The binder covers a surface formed by a glycine-rich loop, a nearby stretch with exposed backbone, and a helix near the C-terminus. The target is a probable molybdenum cofactor guanylyltransferase from unclassified Acidobacteriota, and the binder is an 82-residue minibinder that meets it mainly through helices 3 and 4.

Target sequence: MSGTRTAAAIVAGGRARRFGGQDKGRLIVHGRSIIVRQVEILQRVASDLLVIAGDPARYTDLPVRVVRDRQPDLGAIGGIDTAVHAAPGTHVVVIACDMPFLTSDLLTHLLDLGRDRDGAWVRTDRGVEPLVACYATAARDRIAAFIAAGGRRASALDTVLRMAELASPDLDRFGAPDRLLANVNTPDDYARVQYDPA

Starting binder: MSDFEEARKLLKKLSFKDKKKVIKKLKEYAKEEKLDPDVLEDIEFLEGINDYMTNEDLNIQVMELLKNEEVLKEAIEIMKEM

The two are predicted to dock like this:
Amino acid sequence: MSGTRTAAAIVAGGRARRFGGQDKGRLIVHGRSIIVRQVEILQRVASDLLVIAGDPARYTDLPVRVVRDRQPDLGAIGGIDTAVHAAPGTHVVVIACDMPFLTSDLLTHLLDLGRDRDGAWVRTDRGVEPLVACYATAARDRIAAFIAAGGRRASALDTVLRMAELASPDLDRFGAPDRLLANVNTPDDYARVQYDPA
Amino acid sequence: MSDFEEARKLLKKLSFKDKKKVIKKLKEYAKEEKLDPDVLEDIEFLEGINDYMTNEDLNIQVMELLKNEEVLKEAIEIMKEM
């Protein structure tokens, strides 16, 4: 049994996380909503599950604590900030609600990589994935200061945090990255996640 | 018993093709009655993805739309006429 308490947060609020009125996490992929799949994998990773959203009524069916954004309309950095301030324990896994195929093994590995740092995140050829990551809750004041100084780009958090990075080829052990990290923004994205099995 | 459960039973009886017709009619209703634009966007997104879904996944996704009471009531009316 680990002496470290870990939380996990799904960033779900705001216009960037919705198609009109519905949460992107409510899309059905292979018989289950994305957010239900995510809760199932996160239950194997963390003892305390959070959803960062504006409307708690949308999540009463899930075994999660709903937390409002501390500063709405900041995008990914706002979700990360809210997660590190609301999470109990020493670390919080942070994921976006539109990624159906993340795995418990990937997220546990990010926690391992980030254990002696301020966190860990995935890096691909398109850049870092700050919402496939973990963050130390001890870093909360530095994240808040970054935002207060005008910082907005979550990928720039490595200017104030010591982040480990998980990239290919090591990342590939958890699955093909294009599948593992697939996100759904458009009908074409949806078609790809339905037709492209792991 | 409830309208939500009645809609679920009606929906399960429909062919995949008829479920797509229900979605199209709901889109027309949302435009005509000038429902919340967010509701129209949700229906339009589902219309854009329905051909990539299994019959069972489509049932589940339609029932997500029907959590809106105005849409639920109209869906029941549409399905009873089929």
């Amino acid at each position: 049994m680990s002496g470290t308490r870990t939380a996990a947060a799904i960033v779900a609020g705001g216009r960037a996380r919705r198609f009109g009125g519905q949460d992107k996490g409510r899309l059905i992929v292979h018989g289950r909503s994305i957010i239900v799949r995510q809760v199932e994998i996160l239950q194997r990773v963390a003892s305390d599950l959070l959803v960062i959203a504006g409307d708690p009524a949308r999540y009463t069916d899930l075994p999660v604590r709903v937390v409002r954004d501390r500063q709405p309309d900041l995008g990914a950095i706002g979700g990360i900030d809210t997660a590190v301030h609301a999470a109990p324990g020493t670390h919080v896994v942070v994921i976006a609600c539109d990624m159906p195929f993340l795995t418990s093994d990937l997220l546990t590995h990010l926690l391992d990589l980030g254990r002696d740092r301020d966190g860990a995140w995935v890096r691909t050829d398109r850049g870092v994935e700050p919402l496939v990551a973990c963050y130390a809750t001890a870093a909360r004041d530095r994240i808040a200061a970054f935002i207060a100084a005008g910082g907005r780009r979550a990928s720039a958090l490595d200017t104030v945090l010591r982040m480990a990075e998980l990239a290919s080829p090591d990342l590939d052990r958890f699955g093909a990255p294009d599948r593992l990290l697939a996100n759904v923004n458009t009908p074409d994205d949806y078609a790809r996640v339905q037709y492209d099995p792991a | 018993m409830s309208d939500f459960e009645e809609a679920r039973k009606l929906l399960k009886k429909l062919s995949f093709k008829d479920k797509k017709k229900v979605i199209k009619k709901l889109k027309e209703y949302a435009k005509e009655e000038k429902l919340d634009p967010d509701v129209l966007e949700d229906i339009e997104f589902l219309e854009g993805i329905n051909d990539y879904m299994t019959n069972e996944d489509l049932n589940i996704q339609v029932m997500e739309l029907l959590k809106n009471e105005e849409v639920l009531k109209e869906a029941i009316e549409i399905m009873k006429e089929m």

All structures here are models, and the effects on binding are predicted from them rather than measured. Each round makes substitutions in the running best, initially the starting binder, and is compared with it.

Problem. Round 1 makes Q61E in binder helix 4. What happens when an amide becomes an acid?

Solution. Predicted affinity decreases sharply, and the variant is dropped. Gln61 hydrogen-bonds to the backbone of the target's Arg26 and Ile28 and rests against Leu27 and Ile28. With glutamate, no reliable binding arrangement emerges. An amide can both donate and accept hydrogen bonds, whereas a carboxylate only accepts, so the site probably needs that donor.

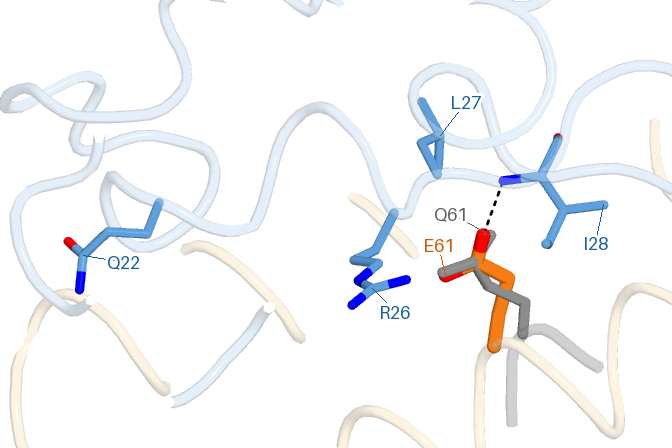
Q61E in orange, with the old side chain in gray and the target's Gln22, Arg26, Leu27 and Ile28 in blue. Only one of the repeated predictions is pictured each time, with dashes for its possible hydrogen bonds; the text goes by what most predictions agree on, which may be fewer bonds.

Problem. Round 2 combines F45L in helix 3 with M53I in the following loop. How does the binder fare?

Solution. The pair is predicted to be strongly deleterious and is discarded. Binder Phe45 lies against the target's Phe19, Leu27, Thr186 and Pro187, while binder Met53 meets Tyr190. The variant's placement is uncertain. Leucine may underfill the ring's space, or branched isoleucine may fit poorly, but their effects cannot be separated.

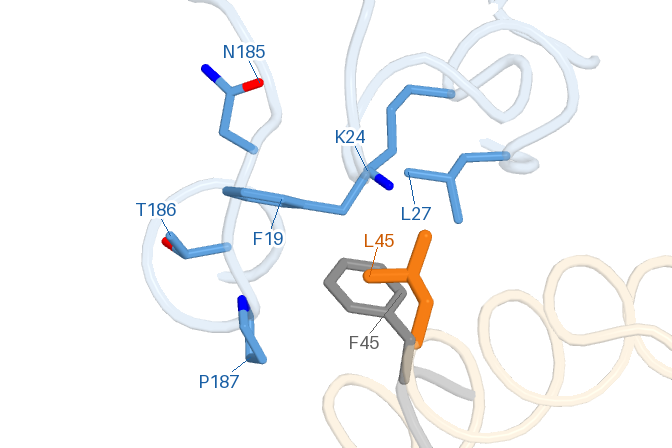
F45L with target Phe19, Leu27, Thr186 and Pro187.

Problem. Round 3 makes P37E/D57E, in helices 3 and 4 respectively. What follows?

Solution. The modelled interaction gets stronger, and this becomes the running best. Binder Asp57 touched the target's Ile28 and hydrogen-bonded to the Gly31 backbone. The longer Glu57 keeps both, leans on Gly31, and adds hydrogen bonds to the His30 backbone and Gln194, although binder Gln61 stops nestling against Ile28. Position 37 makes no lasting contact either way. Extra reach at 57 is the likely explanation, though it is not isolated.

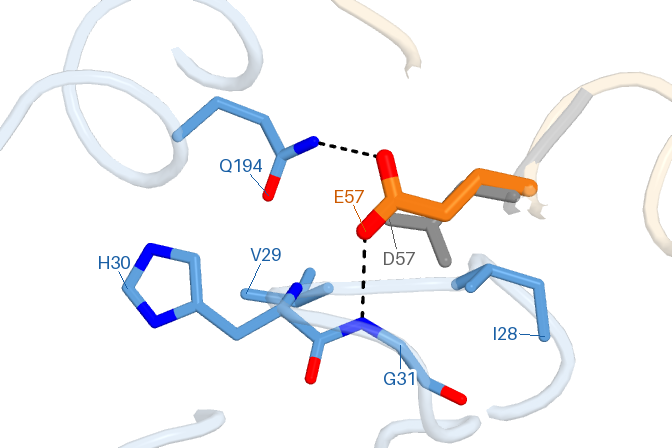
D57E with target Ile28, His30, Gly31 and Gln194.

Problem. Round 4 makes Q61A in helix 4. What does a small side chain do here?

Solution. Predicted affinity falls steeply, so glutamine stays. Alanine cannot supply the hydrogen bonds to the target's Arg26 and Ile28 backbone, and the binder has no dependable placement. Since no charge is introduced this time, the amide itself appears to matter.

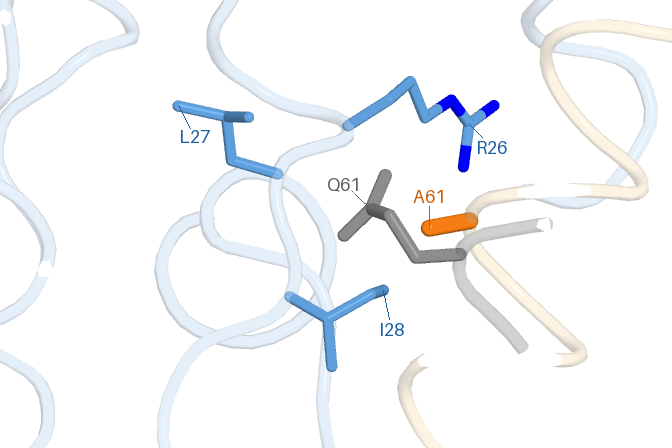
Q61A with target Arg26, Leu27 and Ile28.

Problem. Round 5 tries M53Q/E57D, in the loop and helix 4. What is the effect?

Solution. The modelled interaction gets much weaker, and neither substitution is kept. Binder Met53, which meets the target's Tyr190, becomes polar, while position 57 gives up the length that reached His30 and Gln194. The bound arrangement becomes uncertain. The starting binder docked with Asp57, so M53Q may share the responsibility.

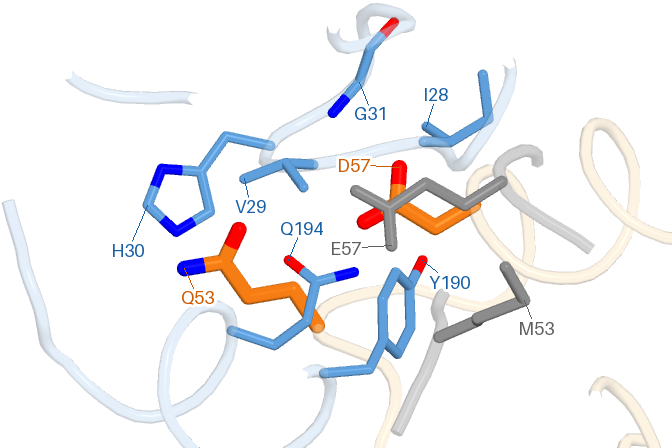
M53Q/E57D with target Ile28, His30, Gly31, Tyr190 and Gln194.

Problem. Round 6 puts D51W in helix 3 and Q61V in helix 4. How does this pair do?

Solution. It is predicted to be highly deleterious and is set aside. Binder Asp51 only grazes the target's Tyr195, and the model cannot place the variant well enough to show what tryptophan does. Valine lacks the amide with which Gln61 bonds to the target backbone. That loss could suffice, judging from rounds 1 and 4.

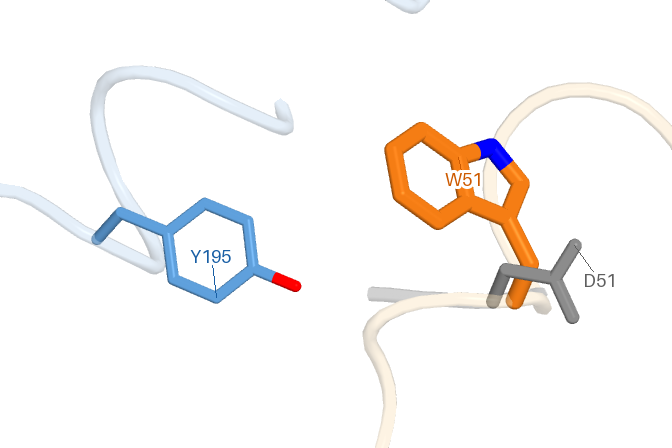
D51W near target Tyr195, overlaid on the earlier design's pose.

Problem. Round 7 makes L10M/F45W, in helices 1 and 3. Which way does predicted affinity move?

Solution. It decreases, and the running best stands. Binder position 10 stays clear of the target. Trp45 meets the same target residues as phenylalanine: Phe19, Leu27, Thr186 and Pro187. The contacts therefore do not explain the loss, which could reflect a poorer fit of the larger ring or an effect of Met10 within the binder.

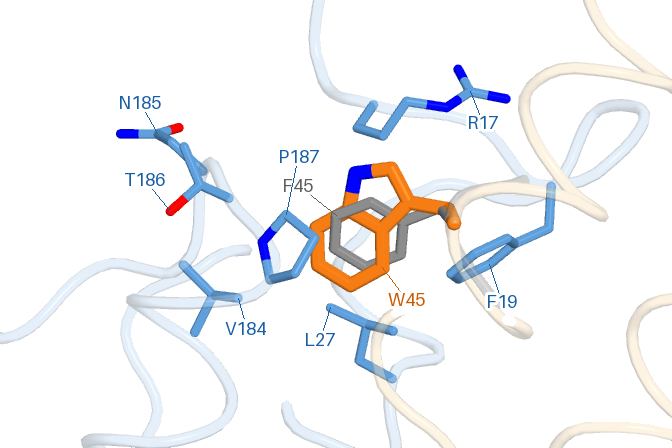
F45W with target Phe19, Leu27, Thr186 and Pro187.

Problem. Round 8 pairs I49T in helix 3 with E57M in helix 4. What results?

Solution. Predicted affinity decreases greatly, and the pair is dropped. Binder Ile49 covers the target's Pro187 and Tyr190, and threonine offers those rings less nonpolar surface. Methionine is long but cannot reproduce Glu57's bonds to the target's His30, Gly31 and Gln194. Either change could explain why no trustworthy complex is modelled.

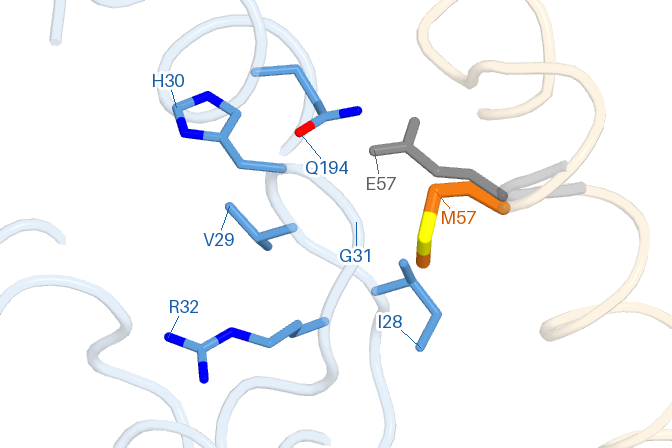
E57M near target Ile28, His30, Gly31 and Gln194, overlaid on the earlier design's pose.

Problem. Round 9 makes Y52L in helix 3 and M82Q at the binder's C-terminus. How does it compare?

Solution. The pair is predicted to be neutral and is not carried forward. Like tyrosine, Leu52 sits against the target's Tyr190, Ala191 and Tyr195, and its main chain still hydrogen-bonds to Gln194. Binder position 82 has no regular partner on the target. Nonpolar bulk seems enough at 52, even without a ring.

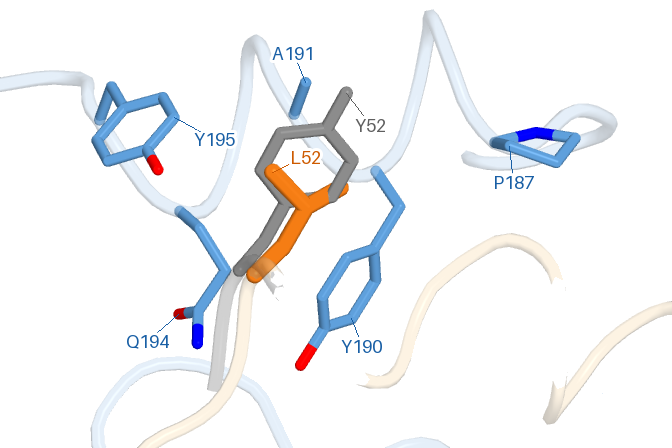
Y52L with target Tyr190, Ala191, Gln194 and Tyr195.

Problem. Round 10 makes N50M/I60L, in helices 3 and 4. What is the outcome?

Solution. Predicted affinity increases, and both substitutions enter the running best. Binder position 50 remains off the interface, and Leu60 meets the target's Ile28 as isoleucine did. Binder Gln61 settles against Ile28 again, while Asp42 loses contact with target Gly20 and the Glu64 main chain loses a bond to target Gln22. These mixed shifts explain little. Both new residues favor helices more than the old ones, which may help.

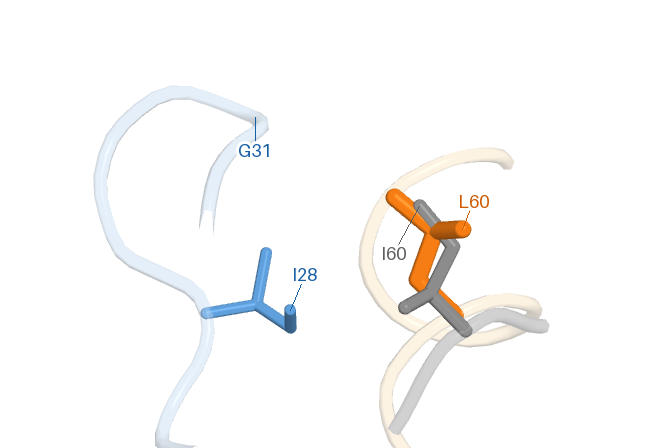
I60L with target Ile28 and Gly31.

Problem. Round 11 makes D38N/G48Y, both in helix 3. How does the modelled interaction respond?

Solution. It gets weaker, so the pair is discarded. Binder Asp38 only brushed the target's Gly20 and Gly21, whereas Asn38 rests on Gly20 and forms a bond between its main chain and that of Gly21. Binder Tyr48 presses on target Pro187, which glycine hardly reached. The added contacts do not account for the result, and show that more contact need not improve a prediction.

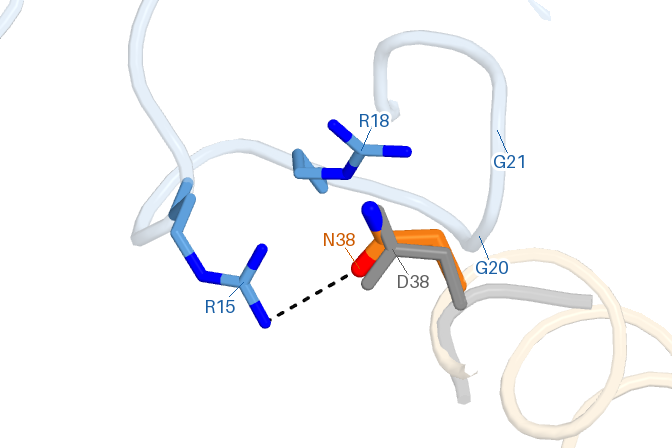
D38N with target Arg15, Arg18, Gly20 and Gly21.

Problem. Round 12 makes E57I/L65E, both in helix 4. What happens?

Solution. The pair is predicted to be severely deleterious and is not retained. Ile57 still touches the target's Ile28 but loses the hydrogen bonds to His30, Gly31 and Gln194. Binder Tyr52 also loses its bond to Gln194, and Gln61 its bond to Arg26. Position 65 makes no persistent contact before or after, so the disrupted polar network is the likelier cause.

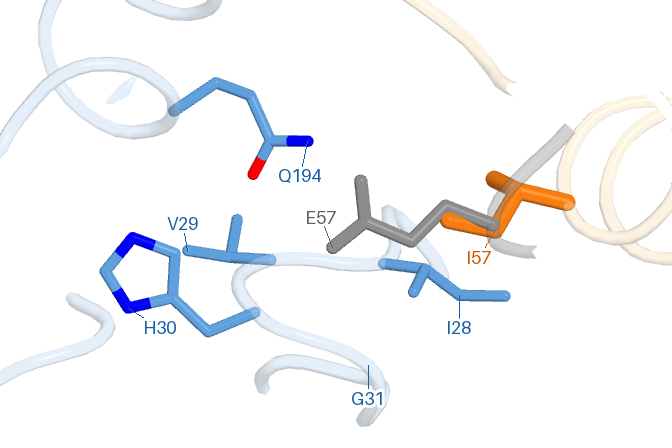
E57I with target Ile28, His30, Gly31 and Gln194.

Problem. Round 13 makes Y52R in helix 3. What does a positive charge do here?

Solution. Predicted affinity decreases, and tyrosine stays. Arg52 keeps contact with the target's Tyr190 and Ala191, and the main-chain bond to Gln194, but no longer covers Tyr195. A new salt bridge from binder Asp38 to target Arg17 does not compensate. Tyrosine and leucine both cover Tyr195, suggesting that this nonpolar contact matters.

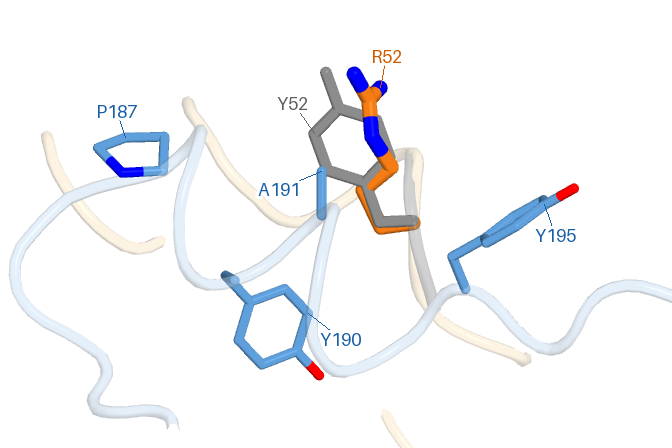
Y52R with target Pro187, Tyr190, Ala191 and Tyr195.

Problem. Round 14 makes E41I in helix 3. What comes of trading an acid for a hydrophobic residue?

Solution. The substitution is predicted to be beneficial and joins the running best. Both side chains lie against the target's Gly20. With Ile41, binder Asp42 gains contact with Gly20 and a hydrogen bond to its backbone, and the Glu64 main chain regains its bond to target Gln22. Isoleucine may seat the helix better on this loop, and it removes a negative charge beside Asp42.

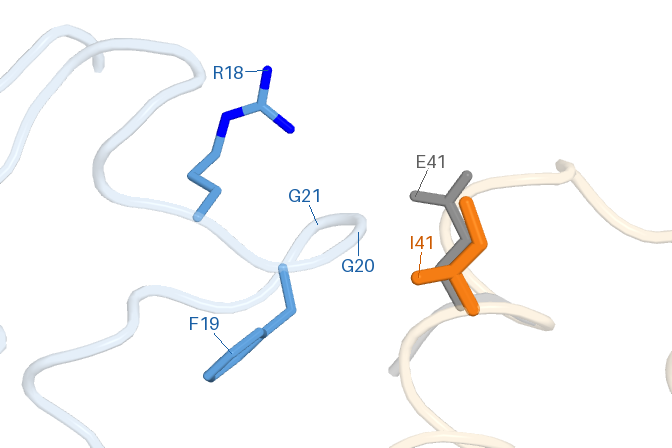
E41I with target Arg18, Phe19, Gly20 and Gly21.

Problem. Round 15 combines D42E in helix 3 with E57L in helix 4. How does it fare?

Solution. The modelled interaction gets far weaker, and both are dropped. Binder Asp42 hydrogen-bonds to the backbone of the target's Gly20, Gly21 and Gln22, and glutamate may be too long for that geometry. Leucine cannot make Glu57's hydrogen bonds. With two polar sites altered and no credible docking, the loss cannot be assigned to either.

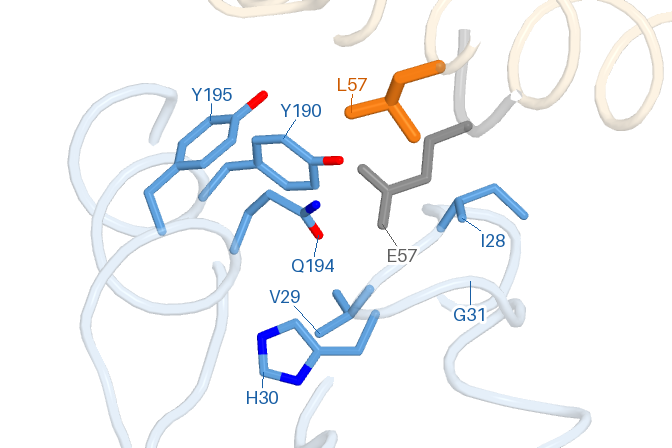
E57L with target Ile28, His30, Gly31 and Gln194.

Problem. Round 16 makes D42Q/M53N, in helix 3 and the following loop. What is predicted?

Solution. Predicted affinity decreases, leaving the running best unchanged. Gln42 touches the target's Gln22 but loses aspartate's backbone bonds along the glycine loop. Asn53 stays against target Tyr190 and hydrogen-bonds to it. Binder Gln61 also bonds to Tyr190 but leaves Arg26 and Leu27, and binder Glu64 releases Gln22. The new bonds apparently fail to replace the old, though neither substitution is isolated.

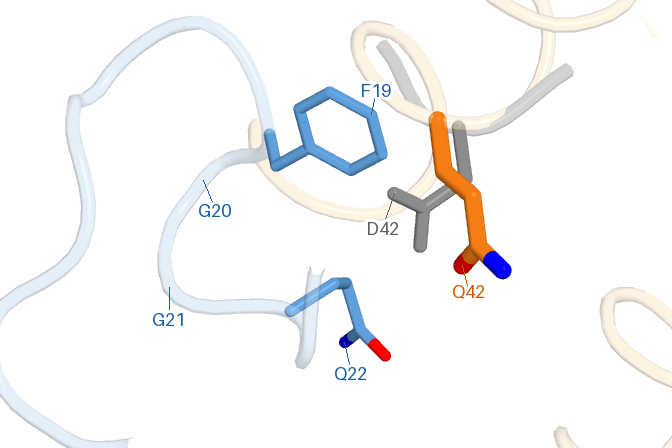
D42Q with target Phe19, Gly20, Gly21 and Gln22.

Problem. Round 17 makes E57N in helix 4. What does a shorter, uncharged polar residue do?

Solution. It is predicted to be strongly deleterious, so glutamate remains. Asn57 keeps the target's Ile28 and the Gly31 backbone bond but loses His30 and Gln194. Binder Leu60 now touches Gly31, while binder Asp42 loses its bonds to Gly20 and Gly21. This lone substitution suggests that glutamate's reach, perhaps with its charge, helps position the whole binder.

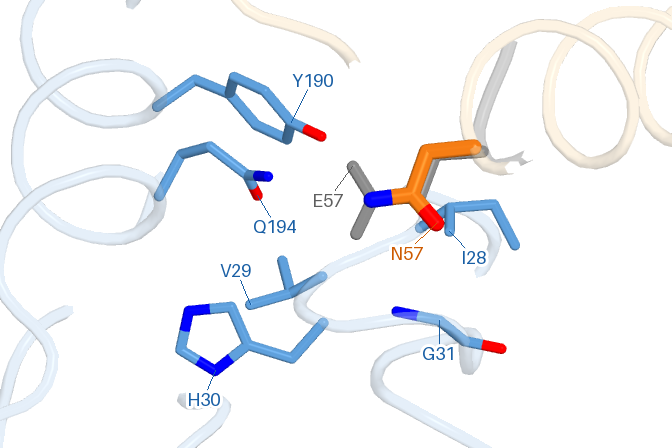
E57N with target Ile28, His30, Gly31 and Gln194.

Problem. Round 18 makes L65I in helix 4. What does exchanging these isomers do?

Solution. The modelled interaction gets weaker, and leucine is kept. Leu65 skims the target's Gln22, while Ile65 skims Phe19. Such faint contacts do not explain the difference, although isoleucine's branching near the backbone may suit the helix less well.

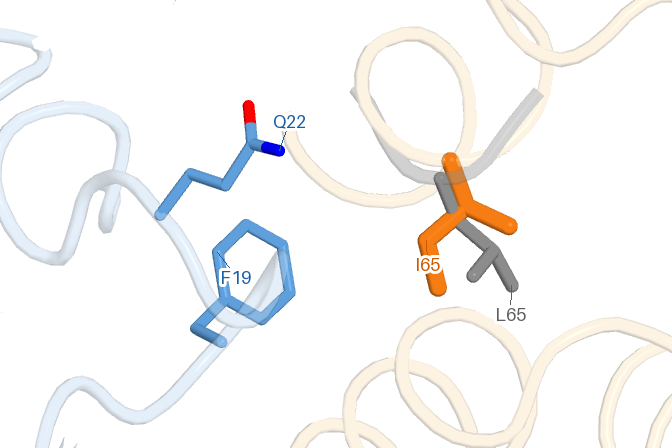
L65I with target Phe19 and Gln22.

The overall best is the round 14 design, carrying P37E/E41I/N50M/D57E/I60L. Its interface is modelled with confidence, and its predicted affinity is far above that of the starting binder.

Final binder: MSDFEEARKLLKKLSFKDKKKVIKKLKEYAKEEKLDEDVLIDIEFLEGIMDYMTNEELNLQVMELLKNEEVLKEAIEIMKEM

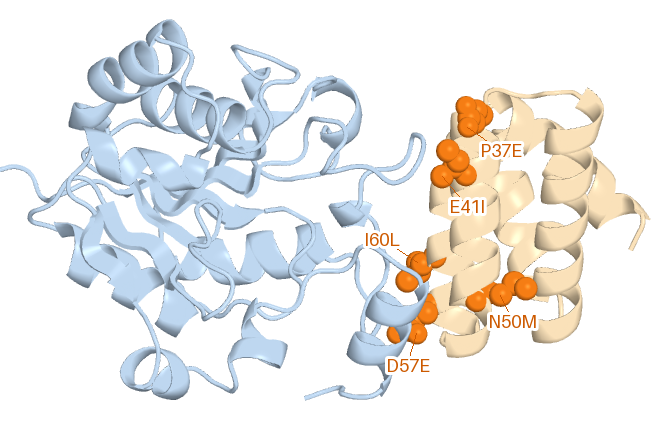
The final complex, with the target in pale blue, the binder in pale orange and the side chains that differ from the start as orange spheres.

For this target, the predictions favor precisely sized polar side chains facing exposed backbone. Binder Gln61 offers an amide to the target's Arg26 and Ile28, and Glu57 spans His30, Gly31 and Gln194. Binder Asp42 holds the loop from Gly20 to Gln22, though its replacements were tried only in pairs.

Around these anchors, the predictions favor nonpolar cover: binder Ile41 against target Gly20, Phe45 against Phe19 and Pro187, and Leu60 against Ile28. Binder Ile49, Met53 and tyrosine or leucine at 52 cover the target helix around Tyr190. Of these preferences, only those at 41 and 52 are supported by single substitutions.

The predictions argue against removing the binder's amide at 61, shortening 57 or making it hydrophobic, and placing arginine at 52 or isoleucine at 65. More tentatively, they disfavor lengthening 42 or resizing 45.